Student: The target is clitocypin, a peptidase inhibitor from Rhizoctonia solani AG-3, with this sequence: MSLPQAGFYNLRITSSNDPGISPVGGMYATGQTTGNVVRLAALGNVNPEDRQVWQVDYTGEDTIIIQAAGTNDPMTFMHCNQVEDGEPIILGRPTAFTANRIQNEAGLDVISLTLKRTGVVFYAGQNQDNIMVLTADPEVDIPAWLFVSTSPE

The starting minibinder is: MFEEIEKVFEEVLEEALSFEDVEDAQDFLVENREKLLDKYEDSREAKKLIKKLFYAGARIVAKEILKRQEEAAQ

Co-folded model of the target and the binder:
Amino acid sequence: MSLPQAGFYNLRITSSNDPGISPVGGMYATGQTTGNVVRLAALGNVNPEDRQVWQVDYTGEDTIIIQAAGTNDPMTFMHCNQVEDGEPIILGRPTAFTANRIQNEAGLDVISLTLKRTGVVFYAGQNQDNIMVLTADPEVDIPAWLFVSTSPE
Amino acid sequence: MFEEIEKVFEEVLEEALSFEDVEDAQDFLVENREKLLDKYEDSREAKKLIKKLFYAGARIVAKEILKRQEEAAQ
Repeated sequence: MSLPQAGFYNLRITSSNDPGISPVGGMYATGQTTGNVVRLAALGNVNPEDRQVWQVDYTGEDTIIIQAAGTNDPMTFMHCNQVEDGEPIILGRPTAFTANRIQNEAGLDVISLTLKRTGVVFYAGQNQDNIMVLTADPEVDIPAWLFVSTSPE
Repeated sequence: MFEEIEKVFEEVLEEALSFEDVEDAQDFLVENREKLLDKYEDSREAKKLIKKLFYAGARIVAKEILKRQEEAAQ
């Protein structure tokens, strides 16, 4: 089963109920500096210090760490201080997420990023302010990501 | 000067890889990065090398420690 290979990606937010992914537009995981939340923003229309390219590496068969590319700050991994509903994902020390291949409503393969705590599965998605957050056991619409291959620059 | 930086980095990397907890290892890396940046604060090229090494080092240490934890849990 093909999870994305280790490499460099733009991470476009989507969900299990998205009936299709338009080739134009989209909102992408966008980091700034250590300690700040990862937010969603349109590709390319960001401040110079913003990072939309992520280096993905595997720490197990289906576990990954995700580090902002193009920075020389070592603590720019996607990180959760706690595994709780609504917890923001920030840039910091590495958190290993489980990558899961799922199908959206149109039958397209997308990737969920999950953490578990006490039998509850938390999915990386976004809140109403376009901040990347954990969502506990979503009932209807599972947050997911399209890994769009790119170069490190 | 660059050979000294690389030697110190290799020693720091080796010690960081001995940590059991990835967060402690990352804190150790950051502490030593700041020490080197302070030592070479007057050299842009030295600071550039230090930043590049520790950026890559953080990923190397994270991968190895988290991989060991995954293997131990099986």

Where do they meet?

Tutor: Binder helices 2 and 3 lie against target strands carrying Gln55, Asp57, Gln67 and Phe77, and loops carrying Thr59, Thr71 to Met75, Arg93 and Pro94. All the structures and binding effects here come from computation, not measurement.

Student: What does p.Arg59Pro do in binder helix 3?

Tutor: It ranks far lower than the start. Arg59 hydrogen-bonds to target Gln55 and Gln67 and forms a salt bridge with Asp57. Proline can do neither and tends to disrupt helices. No reliable binding pose emerges.

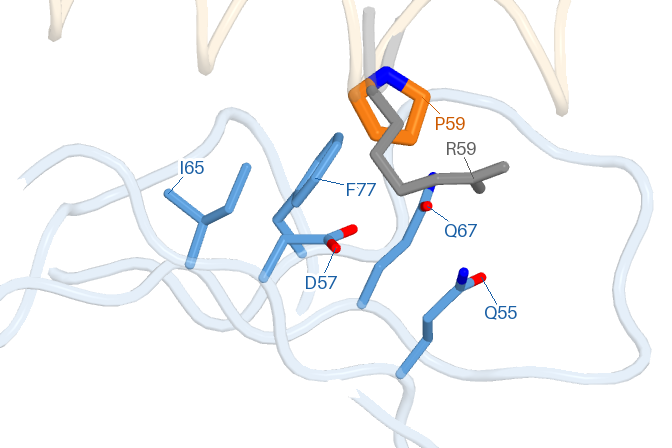
p.Arg59Pro overlaid on the earlier pose near target Gln55, Asp57 and Gln67, with the old side chain gray, the new one orange and target residues blue. Dashes in these pictures mark polar contacts in a single prediction; some don't hold up in repeat predictions, and the text doesn't count them.

Student: And p.Asp27Met/p.Arg59Leu, one substitution in each helix?

Tutor: This variant is expected to be a much weaker binder, with no dependable pose. Hydrophobic side chains replace the partners of target Arg93 and Asp57, removing both salt bridges, so the blame cannot be divided from this result.

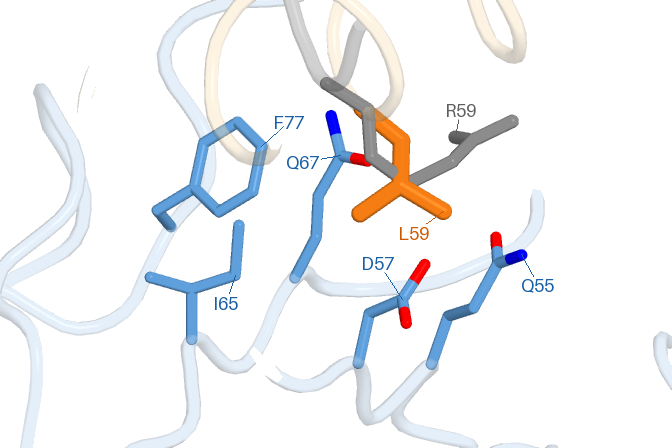
The p.Arg59Leu substitution beside target Gln55, Asp57 and Gln67.

Student: What about p.Glu23Gln/p.Asp27Trp, both in helix 2?

Tutor: It ranks far lower, and its placement is uncertain. Both original acids pair with target Arg93. Losing that charge complementarity is a plausible cause, though tryptophan's bulk could also matter.

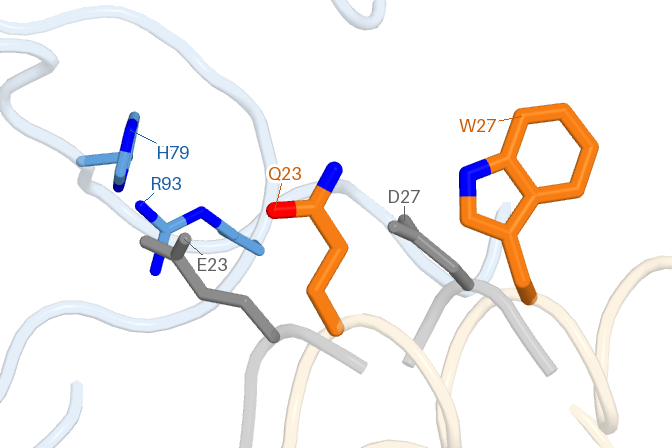
p.Glu23Gln/p.Asp27Trp with target His79 and Arg93.

Student: How does p.Arg33Met fare, farther along that helix?

Tutor: It is expected to be a far weaker binder. Arg33 rests on target Pro74 and hydrogen-bonds to the backbone of Asn72. Methionine's side chain cannot donate that bond, which may be why the complex no longer settles into a clear arrangement.

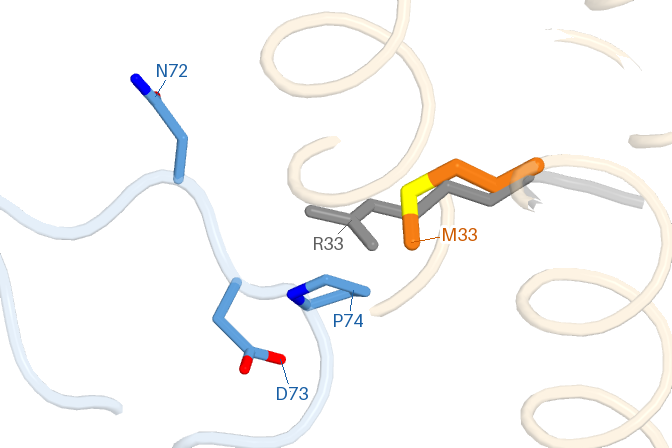
p.Arg33Met overlaid on the earlier pose by target Asn72, Asp73 and Pro74.

Student: What happens with p.Ala58Val in helix 3?

Tutor: The variant ranks far lower, without a trustworthy pose. Ala58 sits against target Pro74 and Phe77. Valine's branched side chain probably needs more room than they leave, and it suits a helix less well.

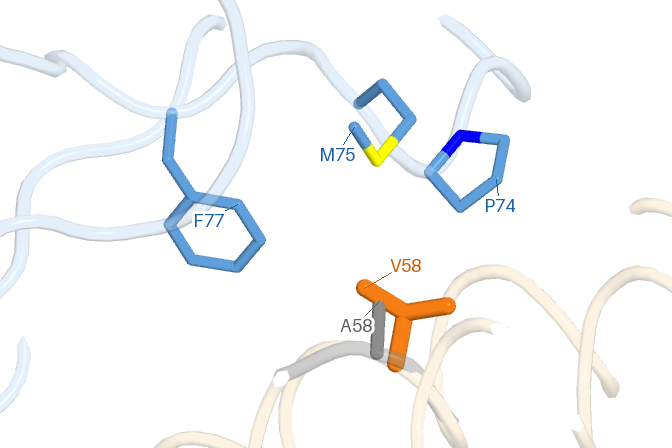
p.Ala58Val next to target Pro74, Met75 and Phe77.

Student: And p.Tyr55Ile, a turn earlier?

Tutor: This is expected to be a stronger binder, and it becomes the running best. Tyrosine touches target Gln67, Thr71 and Asn72 and hydrogen-bonds to the Ala68 backbone. Isoleucine keeps only Asn72 among these but gains Pro74. A compact hydrophobic group against the proline ring seems to outweigh the lost bond.

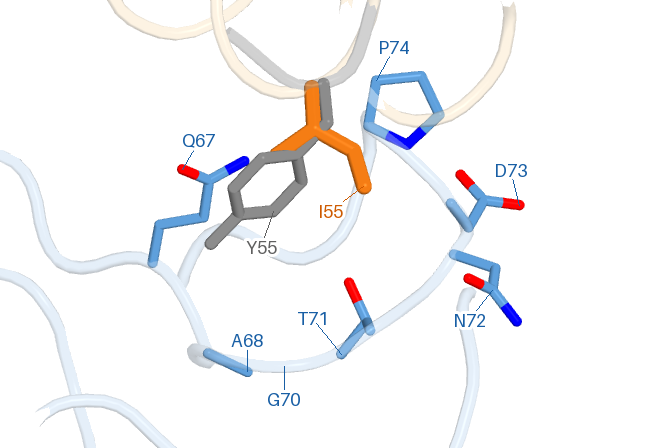
p.Tyr55Ile among target Gln67, Ala68, Thr71, Asn72 and Pro74.

Student: Building on that, what does p.Ile55His give?

Tutor: It ranks lower, so isoleucine stays. Histidine hydrogen-bonds with target Gln67, Ala68 and Thr71 but gives up the packing on Asn72 and Pro74. Elsewhere, binder Lys67 reaches target Thr59, while binder Gln26 leaves Arg93. Extra hydrogen bonds need not help, since polar groups must shed water to make them.

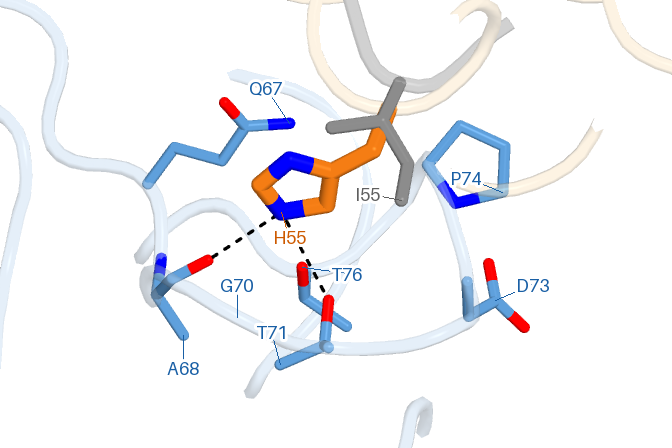
p.Ile55His near target Gln67, Ala68, Thr71 and Pro74.

Student: What about p.Ala62Val, farther along helix 3?

Tutor: A much weaker binder is expected. Ala62 lies against target Pro94, and with valine there is no convincing pose. As at position 58, I infer a fit too close for a branched side chain.

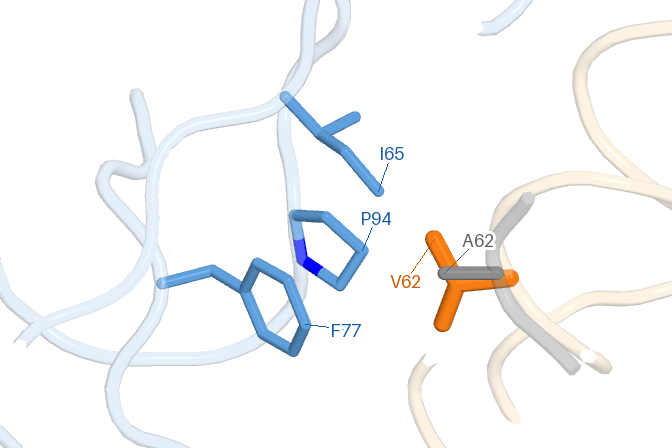
p.Ala62Val with target Ile65, Phe77 and Pro94.

Student: How does p.Arg59Ala compare with the running best?

Tutor: It ranks far lower, and the docking becomes uncertain. In the running best, Arg59 hydrogen-bonds to target Gln55 and Gln67 and lies against Phe77. Alanine favors helices, so this points to the missing arginine side chain, beyond any backbone damage proline might cause.

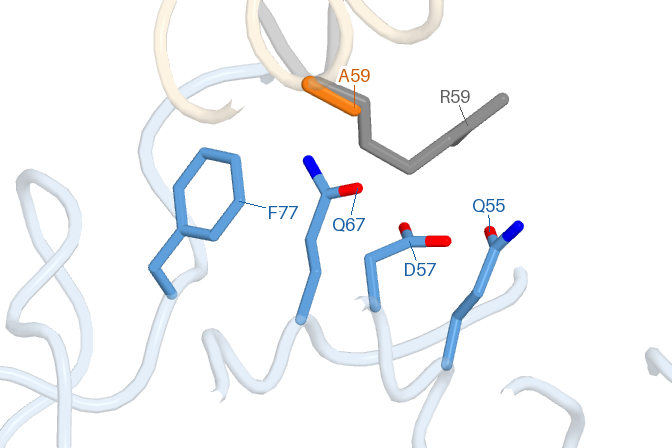
p.Arg59Ala overlaid on the earlier pose near target Gln55, Asp57, Gln67 and Phe77.

Student: And p.Glu23Tyr, back in helix 2?

Tutor: That also ranks far lower. Tyrosine leans on target Arg93 just as glutamate does, while binder Gln26 loses Arg93 and binder Lys67 gains target Thr59. These shifts hardly explain such a drop. Removing a negative charge near Arg93 may matter, although Glu23 makes no salt bridge in the running best.

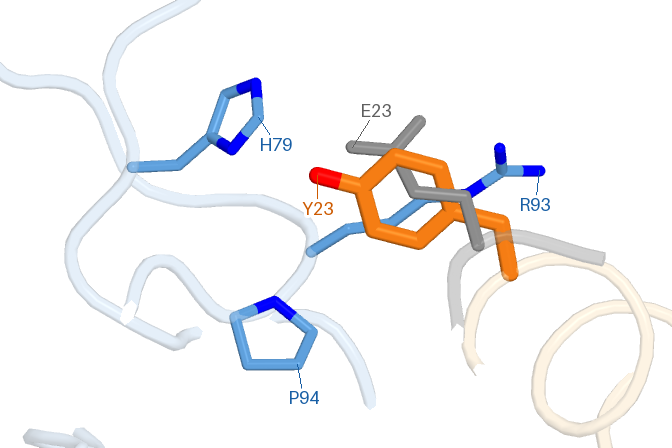
p.Glu23Tyr beside target His79, Arg93 and Pro94.

Student: What does p.Arg59Leu do by itself?

Tutor: It is expected to be a far weaker binder, again lacking a reliable pose. Leucine offers more hydrophobic surface than alanine but cannot hydrogen-bond to target Gln55 or Gln67. All the replacements here suggest a need for arginine's long reach and polar tip.

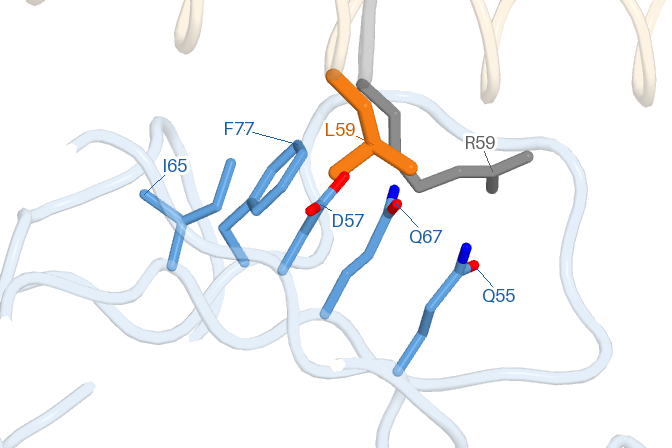
p.Arg59Leu with target Gln55, Asp57, Gln67 and Phe77.

Student: What comes of p.Ile55Asn?

Tutor: The variant ranks much lower. Asparagine hydrogen-bonds to target Gln67 and the Thr71 backbone and still touches Asn72, but it loses Pro74, and binder Ala58 comes away from Phe77. Trading hydrophobic packing for polar bonds again seems costly.

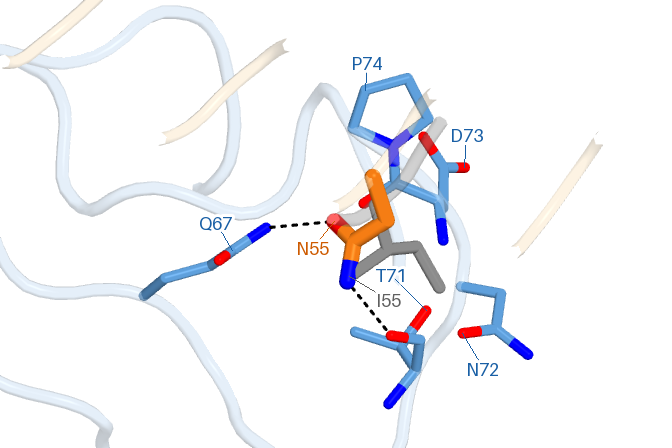
p.Ile55Asn among target Gln67, Thr71, Asn72 and Pro74.

Student: And p.Ala58Val, now with Ile55 present?

Tutor: It ranks far lower here too, with no well-defined pose. The smaller neighbor at position 55 apparently does not relieve the crowding against target Pro74 and Phe77.

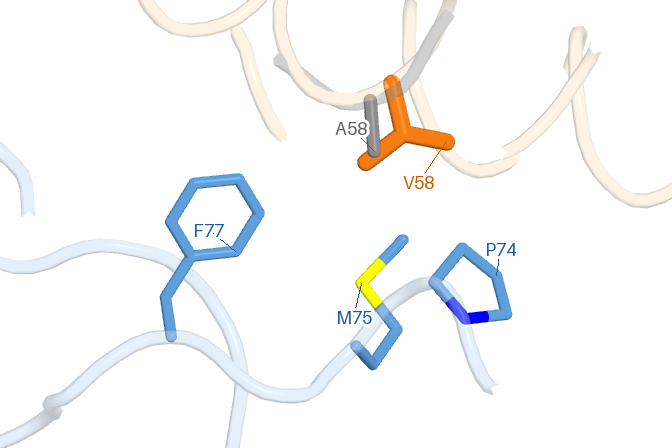
p.Ala58Val in the Ile55 design, by target Pro74, Met75 and Phe77.

Student: How about p.Gln26Met/p.Lys63Met, spanning both helices?

Tutor: The pair is expected to give a stronger binder and becomes the running best. Met26 touches the same target residues as glutamine, Met75, Arg93 and Pro94, but may suit their hydrocarbon surfaces better. Lys63 only grazes the target around Asp57, whereas Met63 rests on that residue. Binder Ala58 meanwhile loses Pro74. Neither substitution appears alone, so neither can take the credit.

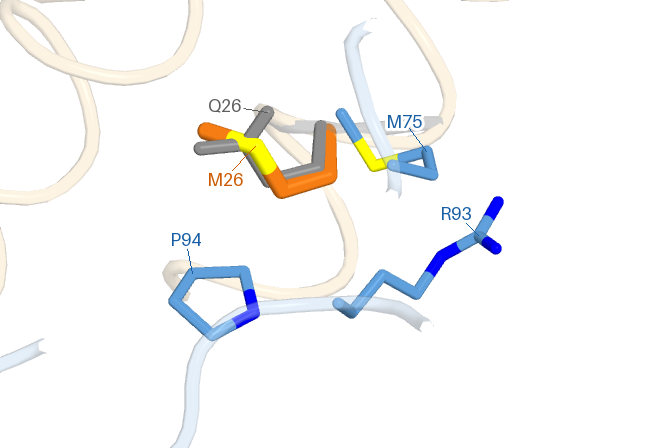
The p.Gln26Met substitution against target Met75, Arg93 and Pro94.

Student: What does p.Ile55His do alongside those methionines?

Tutor: It ranks about the same, and Ile55 is retained. Histidine again swaps packing on target Asn72 and Pro74 for bonds with Gln67, Ala68 and Thr71. This time binder Arg59 also gains a hydrogen bond to Gln67, and binder Glu70 is no longer close to the similarly charged target Asp62. Those changes may offset the lost packing, so a substitution's effect can depend on its surroundings.

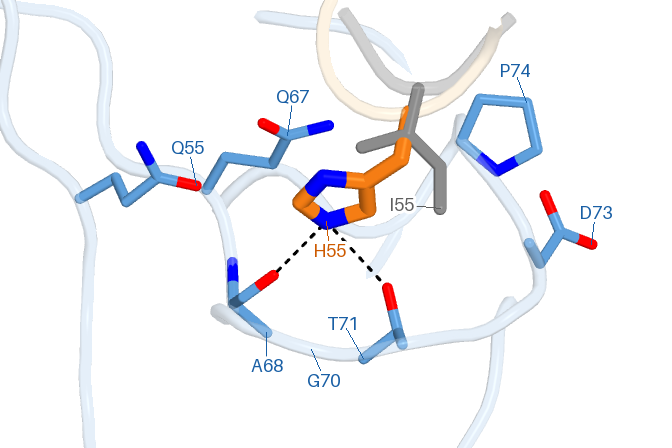
p.Ile55His in the design with Met26 and Met63, near target Gln67, Ala68, Thr71 and Pro74.

Student: And p.Lys51Asn, earlier in helix 3?

Tutor: It ranks higher and is carried forward. Both side chains touch target Asn72, so the visible differences lie elsewhere: binder Phe54 now meets Pro74, Ile55 reaches Asp73, and Glu70 hydrogen-bonds to target Thr63. The shorter, neutral residue may let the helix seat more closely.

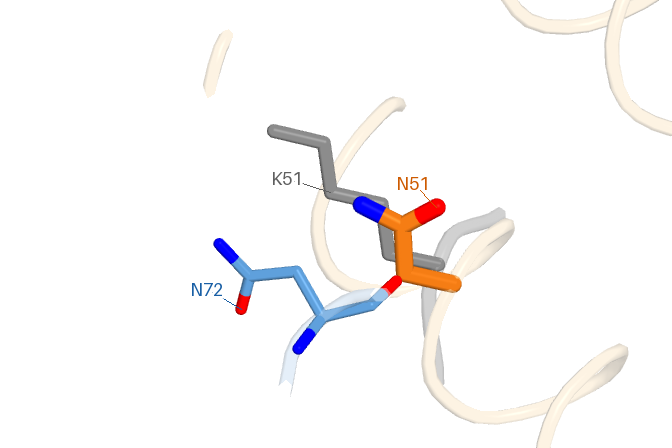
p.Lys51Asn beside target Asn72.

Student: What about p.Glu70Trp, near that helix's far end?

Tutor: Its rank is essentially unchanged, so Glu70 remains. Glutamate hydrogen-bonds to target Thr63 but sits near the negative Asp62. Tryptophan drops both the bond and the repulsion and lies on target Gly60 and Glu61. The gains and losses appear to cancel.

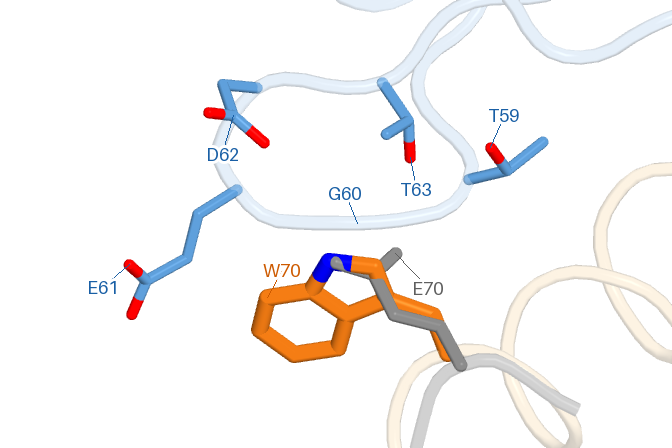
p.Glu70Trp by target Gly60, Glu61, Asp62 and Thr63.

Student: And p.Asp27Pro in helix 2?

Tutor: It is expected to be a weaker binder. The salt bridge to target Arg93 disappears, and proline makes no lasting contact and may strain the helix. Binder Val22, Ala58 and Ala62 pick up target Pro94, Pro74 and Phe77 respectively, while Phe54 loses Pro74. That repacking apparently does not compensate.

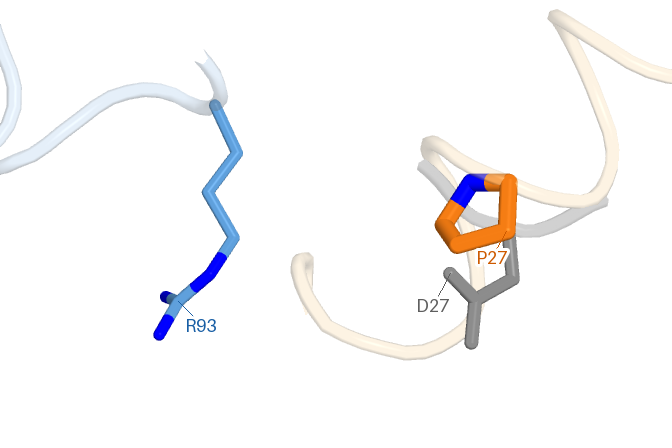
p.Asp27Pro near target Arg93.

Student: Which design is best overall?

Tutor: The one carrying p.Gln26Met/p.Lys51Asn/p.Tyr55Ile/p.Lys63Met. It ranks far higher than the start, with a confidently predicted interface. Its sequence is: MFEEIEKVFEEVLEEALSFEDVEDAMDFLVENREKLLDKYEDSREAKKLINKLFIAGARIVAMEILKRQEEAAQ

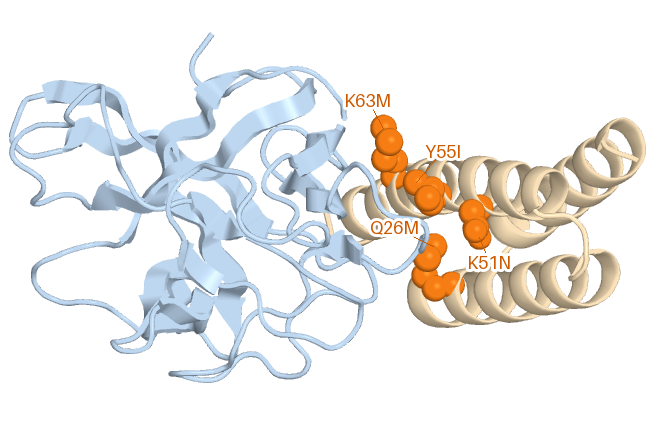
The whole final complex, with the target pale blue, the binder pale orange and side chains that differ from the start as orange spheres.

Student: So what does this target want from a binder?

Tutor: The predictions favor polar anchors around a close-fitting hydrophobic center. The anchors are binder Arg59 facing target Gln55, Asp57 and Gln67, binder Arg33 reaching the Asn72 backbone, and acids at binder positions 23 and 27 beside target Arg93.

In the center, they favor small alanines at binder positions 58 and 62, against target Phe77 and Pro94, and isoleucine at 55 against Pro74, though histidine matches it in one setting. Methionines at 26 and 63 are favored as a pair, and asparagine over lysine at 51. Position 70 accepts either glutamate or tryptophan.

They disfavor replacing the charged anchors with uncharged residues, enlarging either alanine to valine, putting proline at the helical positions tried, and giving up packing at position 55 merely to add hydrogen bonds.